# Mutations at a nanobody interface with a phytochelatin synthase family protein

An exposed patch of β-sheet asks two things of a binder: nonpolar side chains that fit against it, and suitable partners for the polar and charged groups around it. The site studied here, on a phytochelatin synthase family protein from Mesorhizobium sp., posed this problem to a nanobody (VHH). Every structure and every judgment of binding below came from computation, and none was measured.

Target sequence: MNLGVKAEFHHADTIDVSKLRQLIKDTLADPSKRLIINYTRQAIGQNGAGHVSPIGAYDAETDRALVLDVAKYKYPPVWMTLADLYRAINTIDSSSNKARGIIVVTK

Starting nanobody: DVQLVESGGGVVQPGGSLRLSCVASGYPVSLLIVGWYRQAPGKEREKVAHIDPFGSIDYADSAKGRFTISRDESKNTVYLQMNSLRPEDTAAYYCRADNVLEDLDYWGQGTLVTVSS

Backbone model:
Amino acid sequence: MNLGVKAEFHHADTIDVSKLRQLIKDTLADPSKRLIINYTRQAIGQNGAGHVSPIGAYDAETDRALVLDVAKYKYPPVWMTLADLYRAINTIDSSSNKARGIIVVTK
Amino acid sequence: DVQLVESGGGVVQPGGSLRLSCVASGYPVSLLIVGWYRQAPGKEREKVAHIDPFGSIDYADSAKGRFTISRDESKNTVYLQMNSLRPEDTAAYYCRADNVLEDLDYWGQGTLVTVSS
């Protein structure tokens, strides 16, 4: 069932940091597109297991993306270097037995 | 917007099984965090299980080993298979969906589950 929304799934084990950067930059430049990531909080020094958050911004000067934690009152938005972001998504999710990743959503 | 309609509740004896369904409209369930919550009389609503767009599943301790959440994208439906039911599972069960991209959440009307002899 389409419901007028398309999704492109990219598991981290099928891309590298360069591809991740391209996906983030292209998605944020297109107002019809949004991006969500599936990552482990442990890889960024936070407590908790896996989590799903949108990406809200990219800063080319520092090569960082803004992760908008949906648990806003517990975890503030975080600027992550793309190297750290890639490391956080390039992990195995024990509940699905698949690498974590990103979804590009087009409306 | 998104509407959620639960079904499948009823009265069963201890040790019995029920399958709850949550049918979504207005948005693909595959792009929502969809979960089941329950509220027994006089108690606070508590999470039972959820499934996210990446297929990641989380269960509350009380549900592990007895309940299974699953998703059928072709019917835009999320299920909760409840096995080995106990009287303490008696509650109203609610479907919740979170759209993390829009920072919006939705609740169904609930379906009653009663486990009694």
């Amino acid at each position: 069932m389409n419901l007028g929304v398309k999704a492109e799934f990219h598991h981290a084990d099928t891309i590298d940091v360069s591809k991740l950067r391209q996906l983030i930059k292209d998605t944020l430049a297109d107002p019809s597109k949004r991006l969500i990531i599936n990552y482990t909080r442990q890889a960024i020094g936070q407590n908790g297991a896996g989590h799903v958050s949108p990406i809200g911004a990219y800063d080319a000067e520092t090569d960082r993306a803004l992760v908008l934690d949906v648990a806003k009152y517990k975890y503030p938005p975080v600027w992550m270097t793309l190297a750290d972001l890639y490391r956080a998504i390039n992990t195995i999710d024990s509940s699905s037995n698949k690498a974590r990743g990103i979804i590009v959503v087009t409306k | 917007d998104v509407q959620l309609v639960e079904s499948g509740g009823g009265v069963v004896q201890p040790g019995g099984s029920l399958r709850l369904s949550c049918v979504a409209s207005g948005y693909p369930v595959s792009l929502l965090i969809v979960g089941w919550y329950r509220q027994a009389p006089g108690k606070e609503r508590e999470k039972v299980a959820h499934i996210d767009p990446f297929g990641s599943i989380d269960y509350a301790d009380s549900a592990k080993g007895r309940f299974t959440i699953s998703r059928d994208e072709s019917k835009n439906t999320v299920y909760l298979q409840m096995n080995s039911l106990r009287p303490e599972d008696t509650a109203a069960y609610y479907c919740r969906a979170d759209n993390v991209l829009e920072d919006l959440d939705y609740w169904g009307q609930g379906t009653l589950v009663t486990v009694s002899s």

Residues were numbered sequentially along each chain, without an antibody numbering scheme. Each round mutated the nanobody in the best design so far and was judged against that design.

## The three CDRs and their target partners

Round 1 made D103→E in CDR3, and predicted affinity was essentially unchanged. Both acids formed a salt bridge with target K72, which suggested that this flexible lysine could accommodate either length. The aspartate was retained.

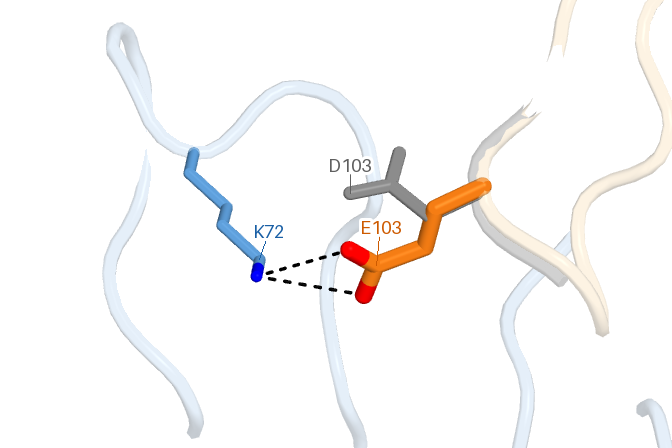
The D103→E mutation beside target K72, with the old side chain gray, the new one orange and target residues blue. Throughout, dashed lines are the polar contacts of just the one model drawn; the description keeps to bonds found in a majority of the models.

In round 2, P53→V in CDR2 was predicted to bind more weakly and was discarded. Proline had rested against target I36, whereas valine lay against target I103, and binder V100 picked up I36. Nonpolar contact thus survived, so the cost may have come from losing proline's restraint on the loop.

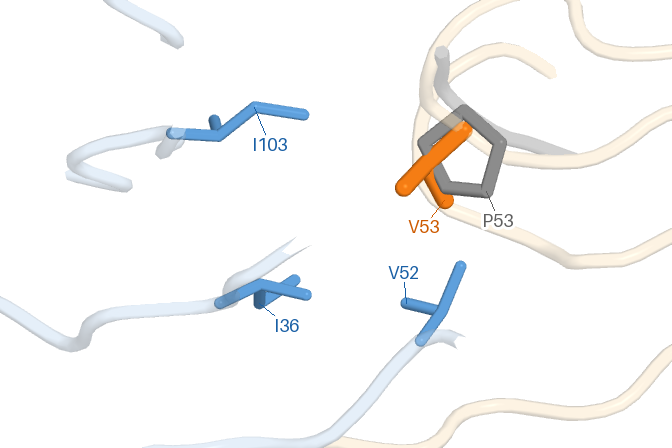
P53→V with target I36, V52 and I103.

S30→R in CDR1, tested in round 3, made no appreciable difference to predicted binding. Serine had lacked a stable partner, while the long arginine reached target F9. This extra contact brought no evident benefit on its own, and serine stayed.

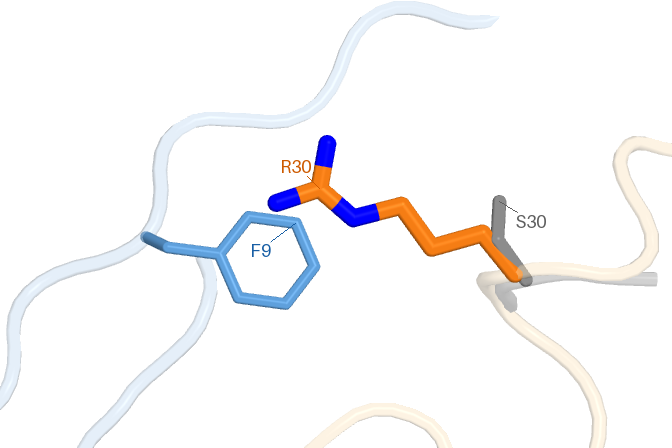
S30→R next to target F9.

Round 4 combined G26→T + I57→H and gave a predicted gain, so both were carried forward. In CDR1, position 26 only grazed target L3 before and after, although binder P28 gained contact with target N2. In CDR2, histidine preserved the main-chain hydrogen bond to target S95, packed against that serine and added a hydrogen bond to its backbone. A polar ring plausibly suited this loop better than isoleucine, but neither mutation was tested alone.

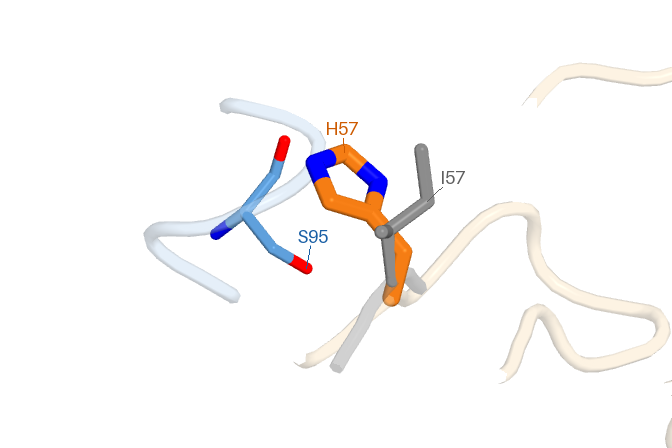
I57→H alongside target S95.

With T26→V in round 5, predicted affinity held steady, and threonine was kept. Valine likewise only brushed target L3, so the hydroxyl appeared dispensable. Binder L101 lost its backbone hydrogen bond to target R34 without apparent cost.

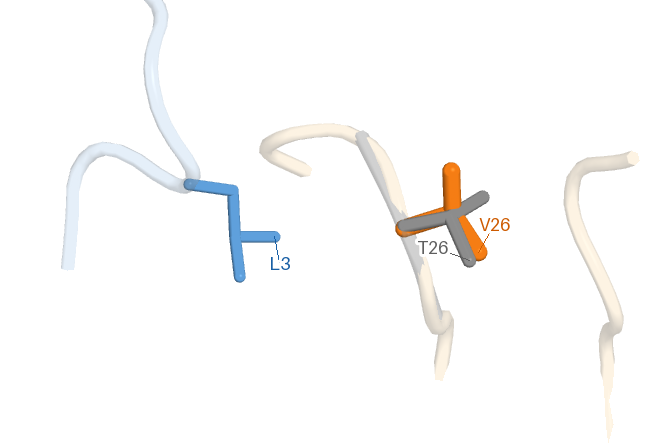
T26→V near target L3.

## CDR2 and CDR3 against the sheet

Round 6 introduced F54→I + L101→Q + E102→W, which caused a large predicted loss and was rejected. In CDR2, F54 had covered target I36, I37, N38, V52 and G101 to I103. In CDR3, L101 had lain against target R34, I36, P54 and V105, and E102 had paired with target R34 and K107. The mutant could not be placed reliably on the target, so the loss could not be traced to any one mutation.

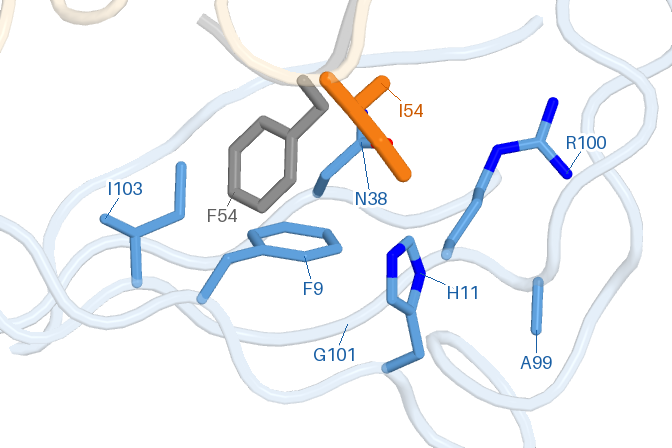
F54→I amid target F9, H11, N38, G101 and I103.

D52→L in CDR2 was predicted to diminish binding in round 7 and was not adopted. Leucine kept the aspartate's contact with target V52 and added target H51, but packing shifted elsewhere. Binder L31 traded target V5 for F9 and I103, I33 gained target V52, and P28 and F54 lost target N2 and I36, respectively. On this background the rearrangement apparently cost more than it returned.

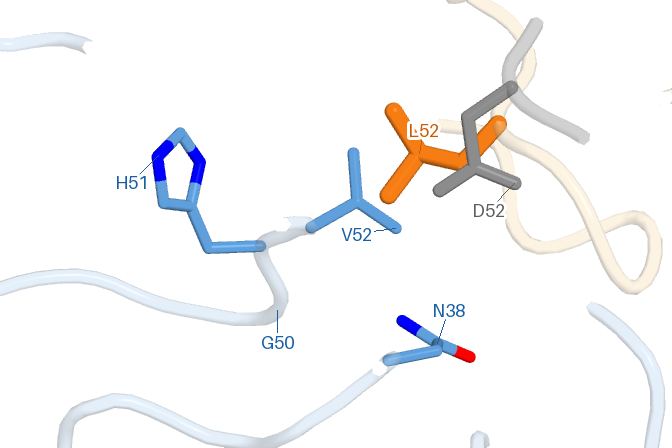
D52→L with target N38, G50, H51 and V52.

Predicted affinity fell sharply with F54→E in round 8, and phenylalanine was retained. No dependable bound arrangement emerged. This single mutation replaced a broad aromatic contact with a charge, which probably fitted poorly among the target's isoleucines and valine.

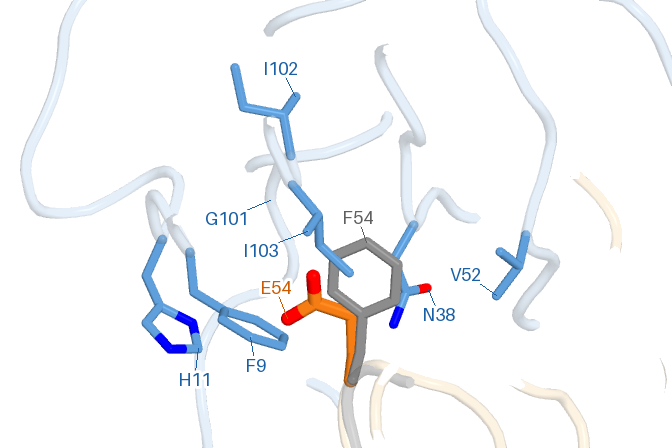
F54→E among target F9, H11, N38, V52 and I103.

The round 9 design, H57→S + L101→I + E102→D, was predicted to bind much more weakly and was dropped. Serine retained only the main-chain hydrogen bond to target S95. Isoleucine still met target R34, I36 and V105 but lost target P54 and the backbone bond to R34. The shorter aspartate formed neither of glutamate's salt bridges, to target R34 and K107. These individually conservative-looking or small changes may have added up.

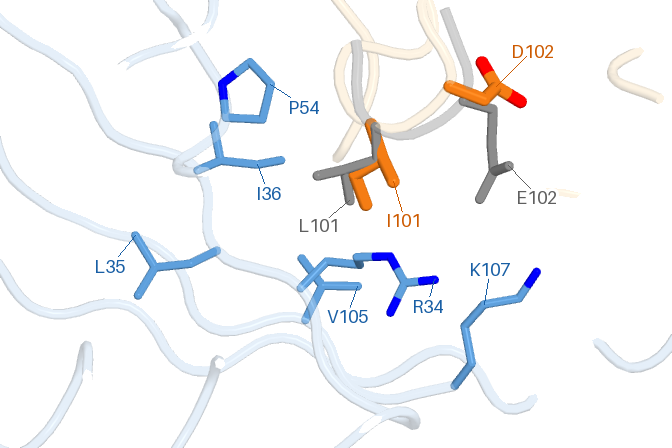
L101→I + E102→D with target R34, I36, P54, V105 and K107.

In round 10, L31→S + I33→F + P53→E produced a steep predicted loss and was also set aside. In CDR1, L31 had contacted target V5, A7 and V105, and I33 had skimmed target V52; in CDR2, P53 had met target I36. The mutant's placement was too uncertain to interpret. Polar groups facing a nonpolar surface, or crowding by the new ring, could have been responsible.

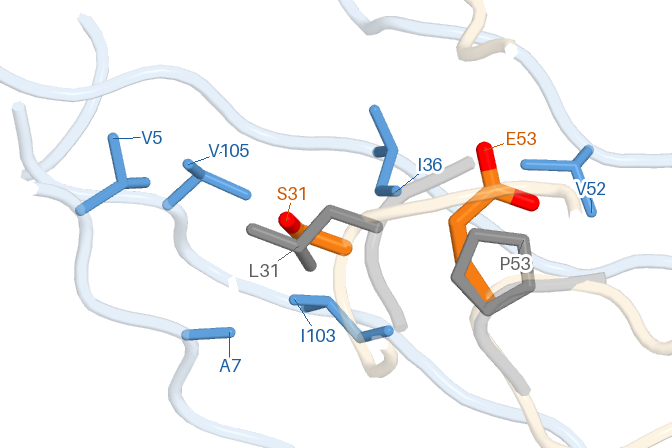
L31→S + P53→E with target V5, A7, I36, V52, I103 and V105.

L101→G, in round 11, was predicted to diminish binding greatly, so leucine stayed. Its packing against target R34, I36, P54 and V105 gave way to glancing contacts, while binder L31 lost target V105 and binder F54 lost target I36. New hydrogen bonds from binder Y27, N99 and V100 to target R34 did not compensate. The leucine side chain therefore seemed to help seat the wider interface.

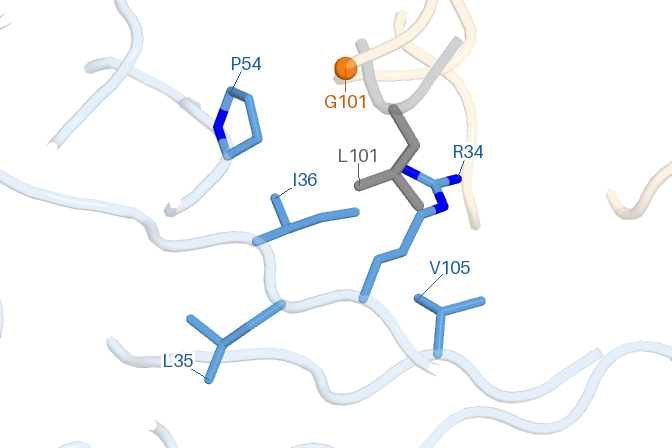
L101→G facing target R34, I36, P54 and V105.

## CDR2 and the target's polar loop

Round 12 tested T26→G + D52→N + S56→G, with no clear change in predicted affinity, and none was carried forward. Position 26 remained at the margin of target L3, and asparagine met target V52 as aspartate had. In CDR2, glycine gave up serine's hydrogen bonds to target D93 and S95. Those bonds may have been worth little, unless the other mutations offset their loss.

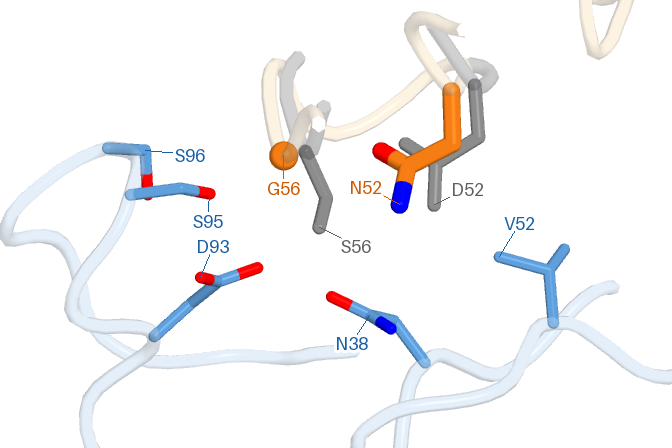
S56→G + D52→N with target N38, V52, D93, S95 and S96.

S30→R + G55→D + S56→G was predicted to boost binding in round 13 and became the best design so far. Arginine again reached target F9, and G56 again lacked the serine's hydrogen bonds. In CDR2, position 55 went from grazing target S95 and S96 to a salt bridge with target K98. That bridge was a likely contributor, though it was never isolated. The interface also shifted: binder L31 exchanged target V5 for I103, binder F54 left target I36, and binder D52 now lay close to the like-charged target D93.

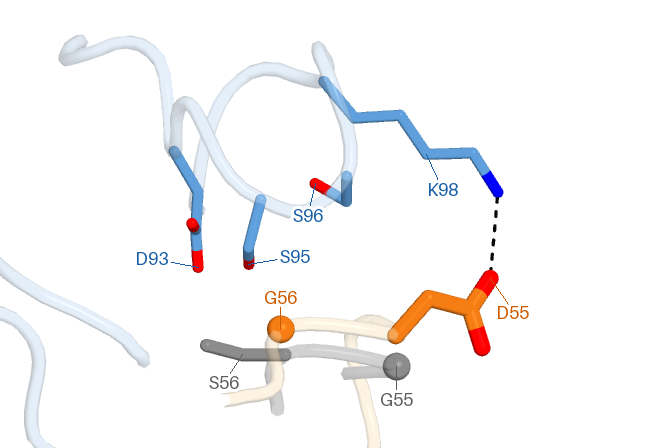
G55→D + S56→G beside target D93, S95, S96 and K98.

Round 14 repeated F54→E on the new background, where predicted affinity fell, though less severely than in round 8. Glutamate contacted target F9, N38 and I103 and hydrogen-bonded to target N38 and the backbone of target G101. It lost the ring's contact with target I102, and binder L31 lost target I103. The polar bonds apparently could not replace aromatic packing, and F54 was kept.

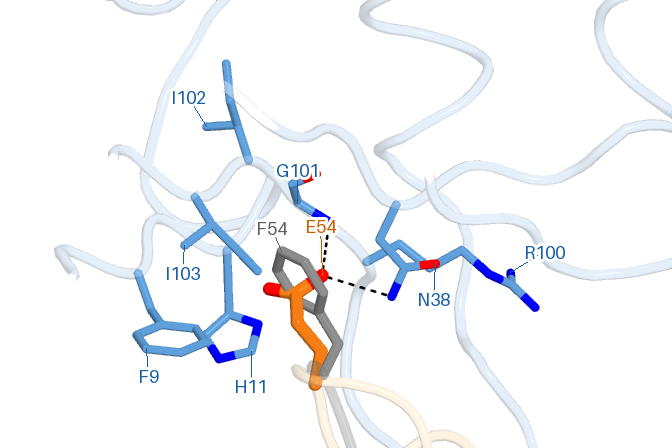
F54→E with target F9, N38, G101, I102 and I103.

A predicted loss followed T26→I + D55→V + L101→I in round 15, and the design was discarded. I26 stayed peripheral to target L3, and I101 met the same target residues as leucine. Valine replaced the salt bridge with packing against target D93, K98 and R100 and a backbone hydrogen bond to target S96. Charged surroundings probably suited aspartate better, although the altered shape at position 101 could also have mattered.

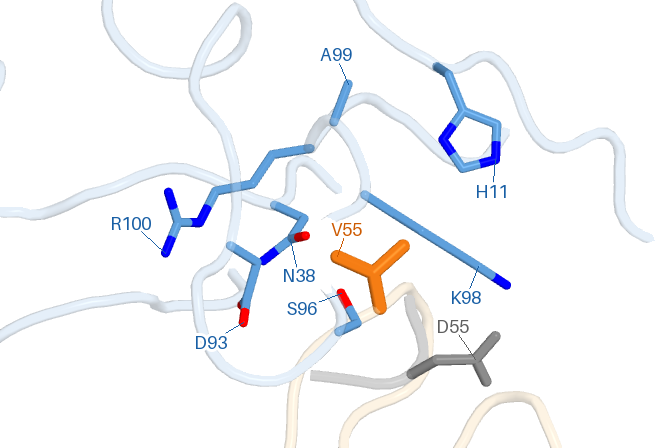
D55→V with target D93, S96, K98 and R100.

## Packing across the target's strands

In round 16, Y27→G + D52→N + P53→L lowered predicted affinity substantially and was not kept. Glycine removed the CDR1 ring that had rested on target V5. Asparagine ended the like-charge pairing with target D93, and leucine packed against target I36, V52 and I103, yet binder L31 lost target A7 and I103, and binder V100 lost target P54. The missing ring, the missing proline or both may have unsettled the loops.

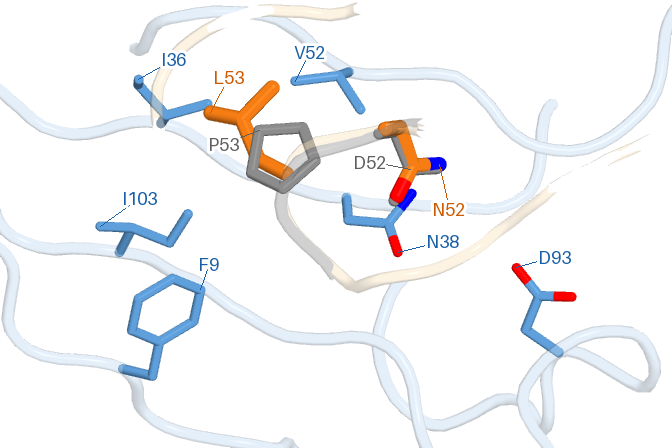
P53→L + D52→N with target I36, V52, D93 and I103.

F54→Q + V100→W + L101→F, in round 17, was predicted to bind far more weakly and was rejected. The mutations removed the ring over target N38 and G101 to I103 and enlarged both CDR3 residues on target I36, including V100, which had also met target P54 and V70. No trustworthy complex was obtained, so lost packing and crowding could not be told apart.

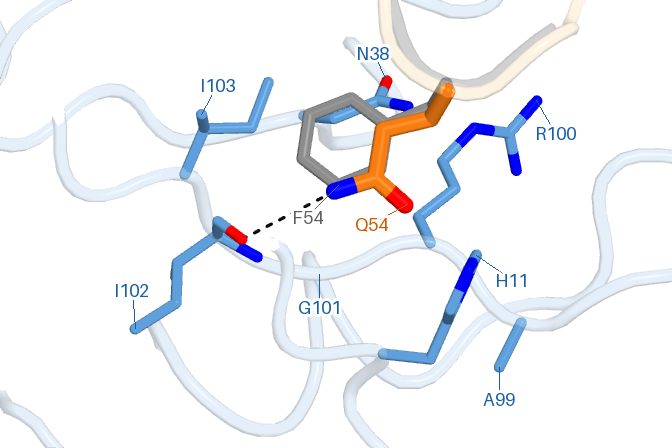
F54→Q near target H11, N38, G101, I102 and I103.

Predicted binding was about the same after Y27→F in round 18, and tyrosine remained. Either ring lay against target V5, suggesting that the hydroxyl contributed little.

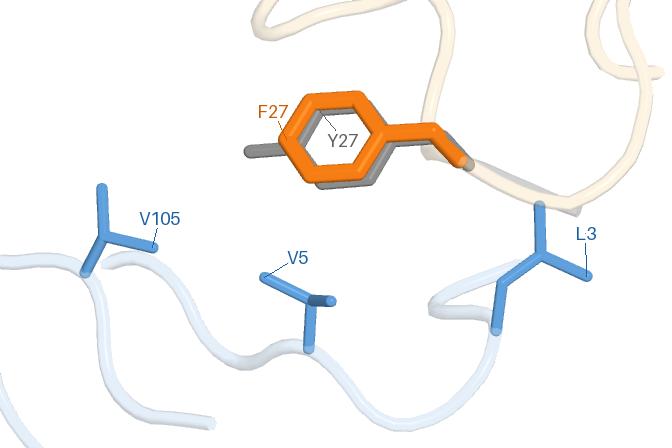
Y27→F with target L3, V5 and V105.

Round 19 returned to D52→L, which was now predicted to bind more tightly and was adopted. Leucine maintained contact with target V52 and removed the negative charge near target D93. Binder F54 gained target F9, H10 and H11, while framework N76 lost target M1. The reversal from round 7 implied a dependence on R30, D55 or G56, perhaps because the charge conflict had appeared only with their arrival.

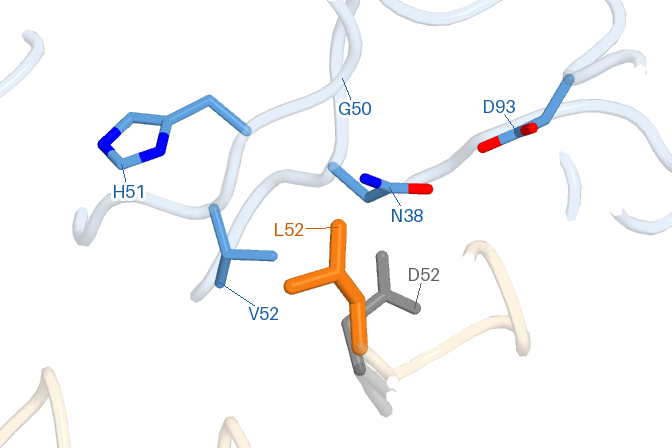
D52→L with target N38, H51, V52 and D93.

## What the target favored

The best design overall carried G26→T + S30→R + D52→L + G55→D + S56→G + I57→H. It was predicted to bind far more tightly than the starting nanobody, with a confidently modelled interface.

Final nanobody: DVQLVESGGGVVQPGGSLRLSCVASTYPVRLLIVGWYRQAPGKEREKVAHILPFDGHDYADSAKGRFTISRDESKNTVYLQMNSLRPEDTAAYYCRADNVLEDLDYWGQGTLVTVSS

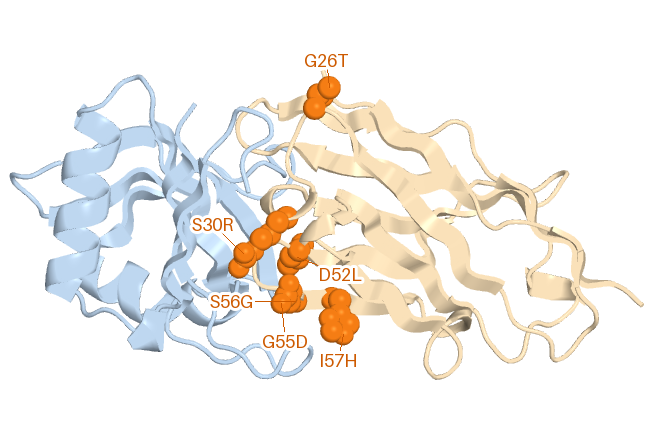
The whole final complex, with the target pale blue, the binder pale orange and side chains that differ from the start as orange spheres.

The predictions favored a nonpolar core on the target's strands. The clearest preferences were an aromatic ring at binder position 54, over target F9, N38 and I103, and leucine at binder position 101, against target R34, I36 and V105. Proline was preferred to valine at binder position 53. Binder L31, V100 and a ring at position 27 extended the packing, though their need was less directly tested.

At the rim, the predictions favored polar partners: binder H57 at target S95, binder D55 at target K98, and either acid at binder position 103 for target K72. Support for H57 and D55 came only from combined mutations. Leucine at binder position 52 was favored only with R30, D55 and G56 in place, while position 26 appeared permissive.

The changes to avoid, by these predictions, were a charge at binder position 54, removal of the side chain at position 101, and trading core packing for hydrogen bonds.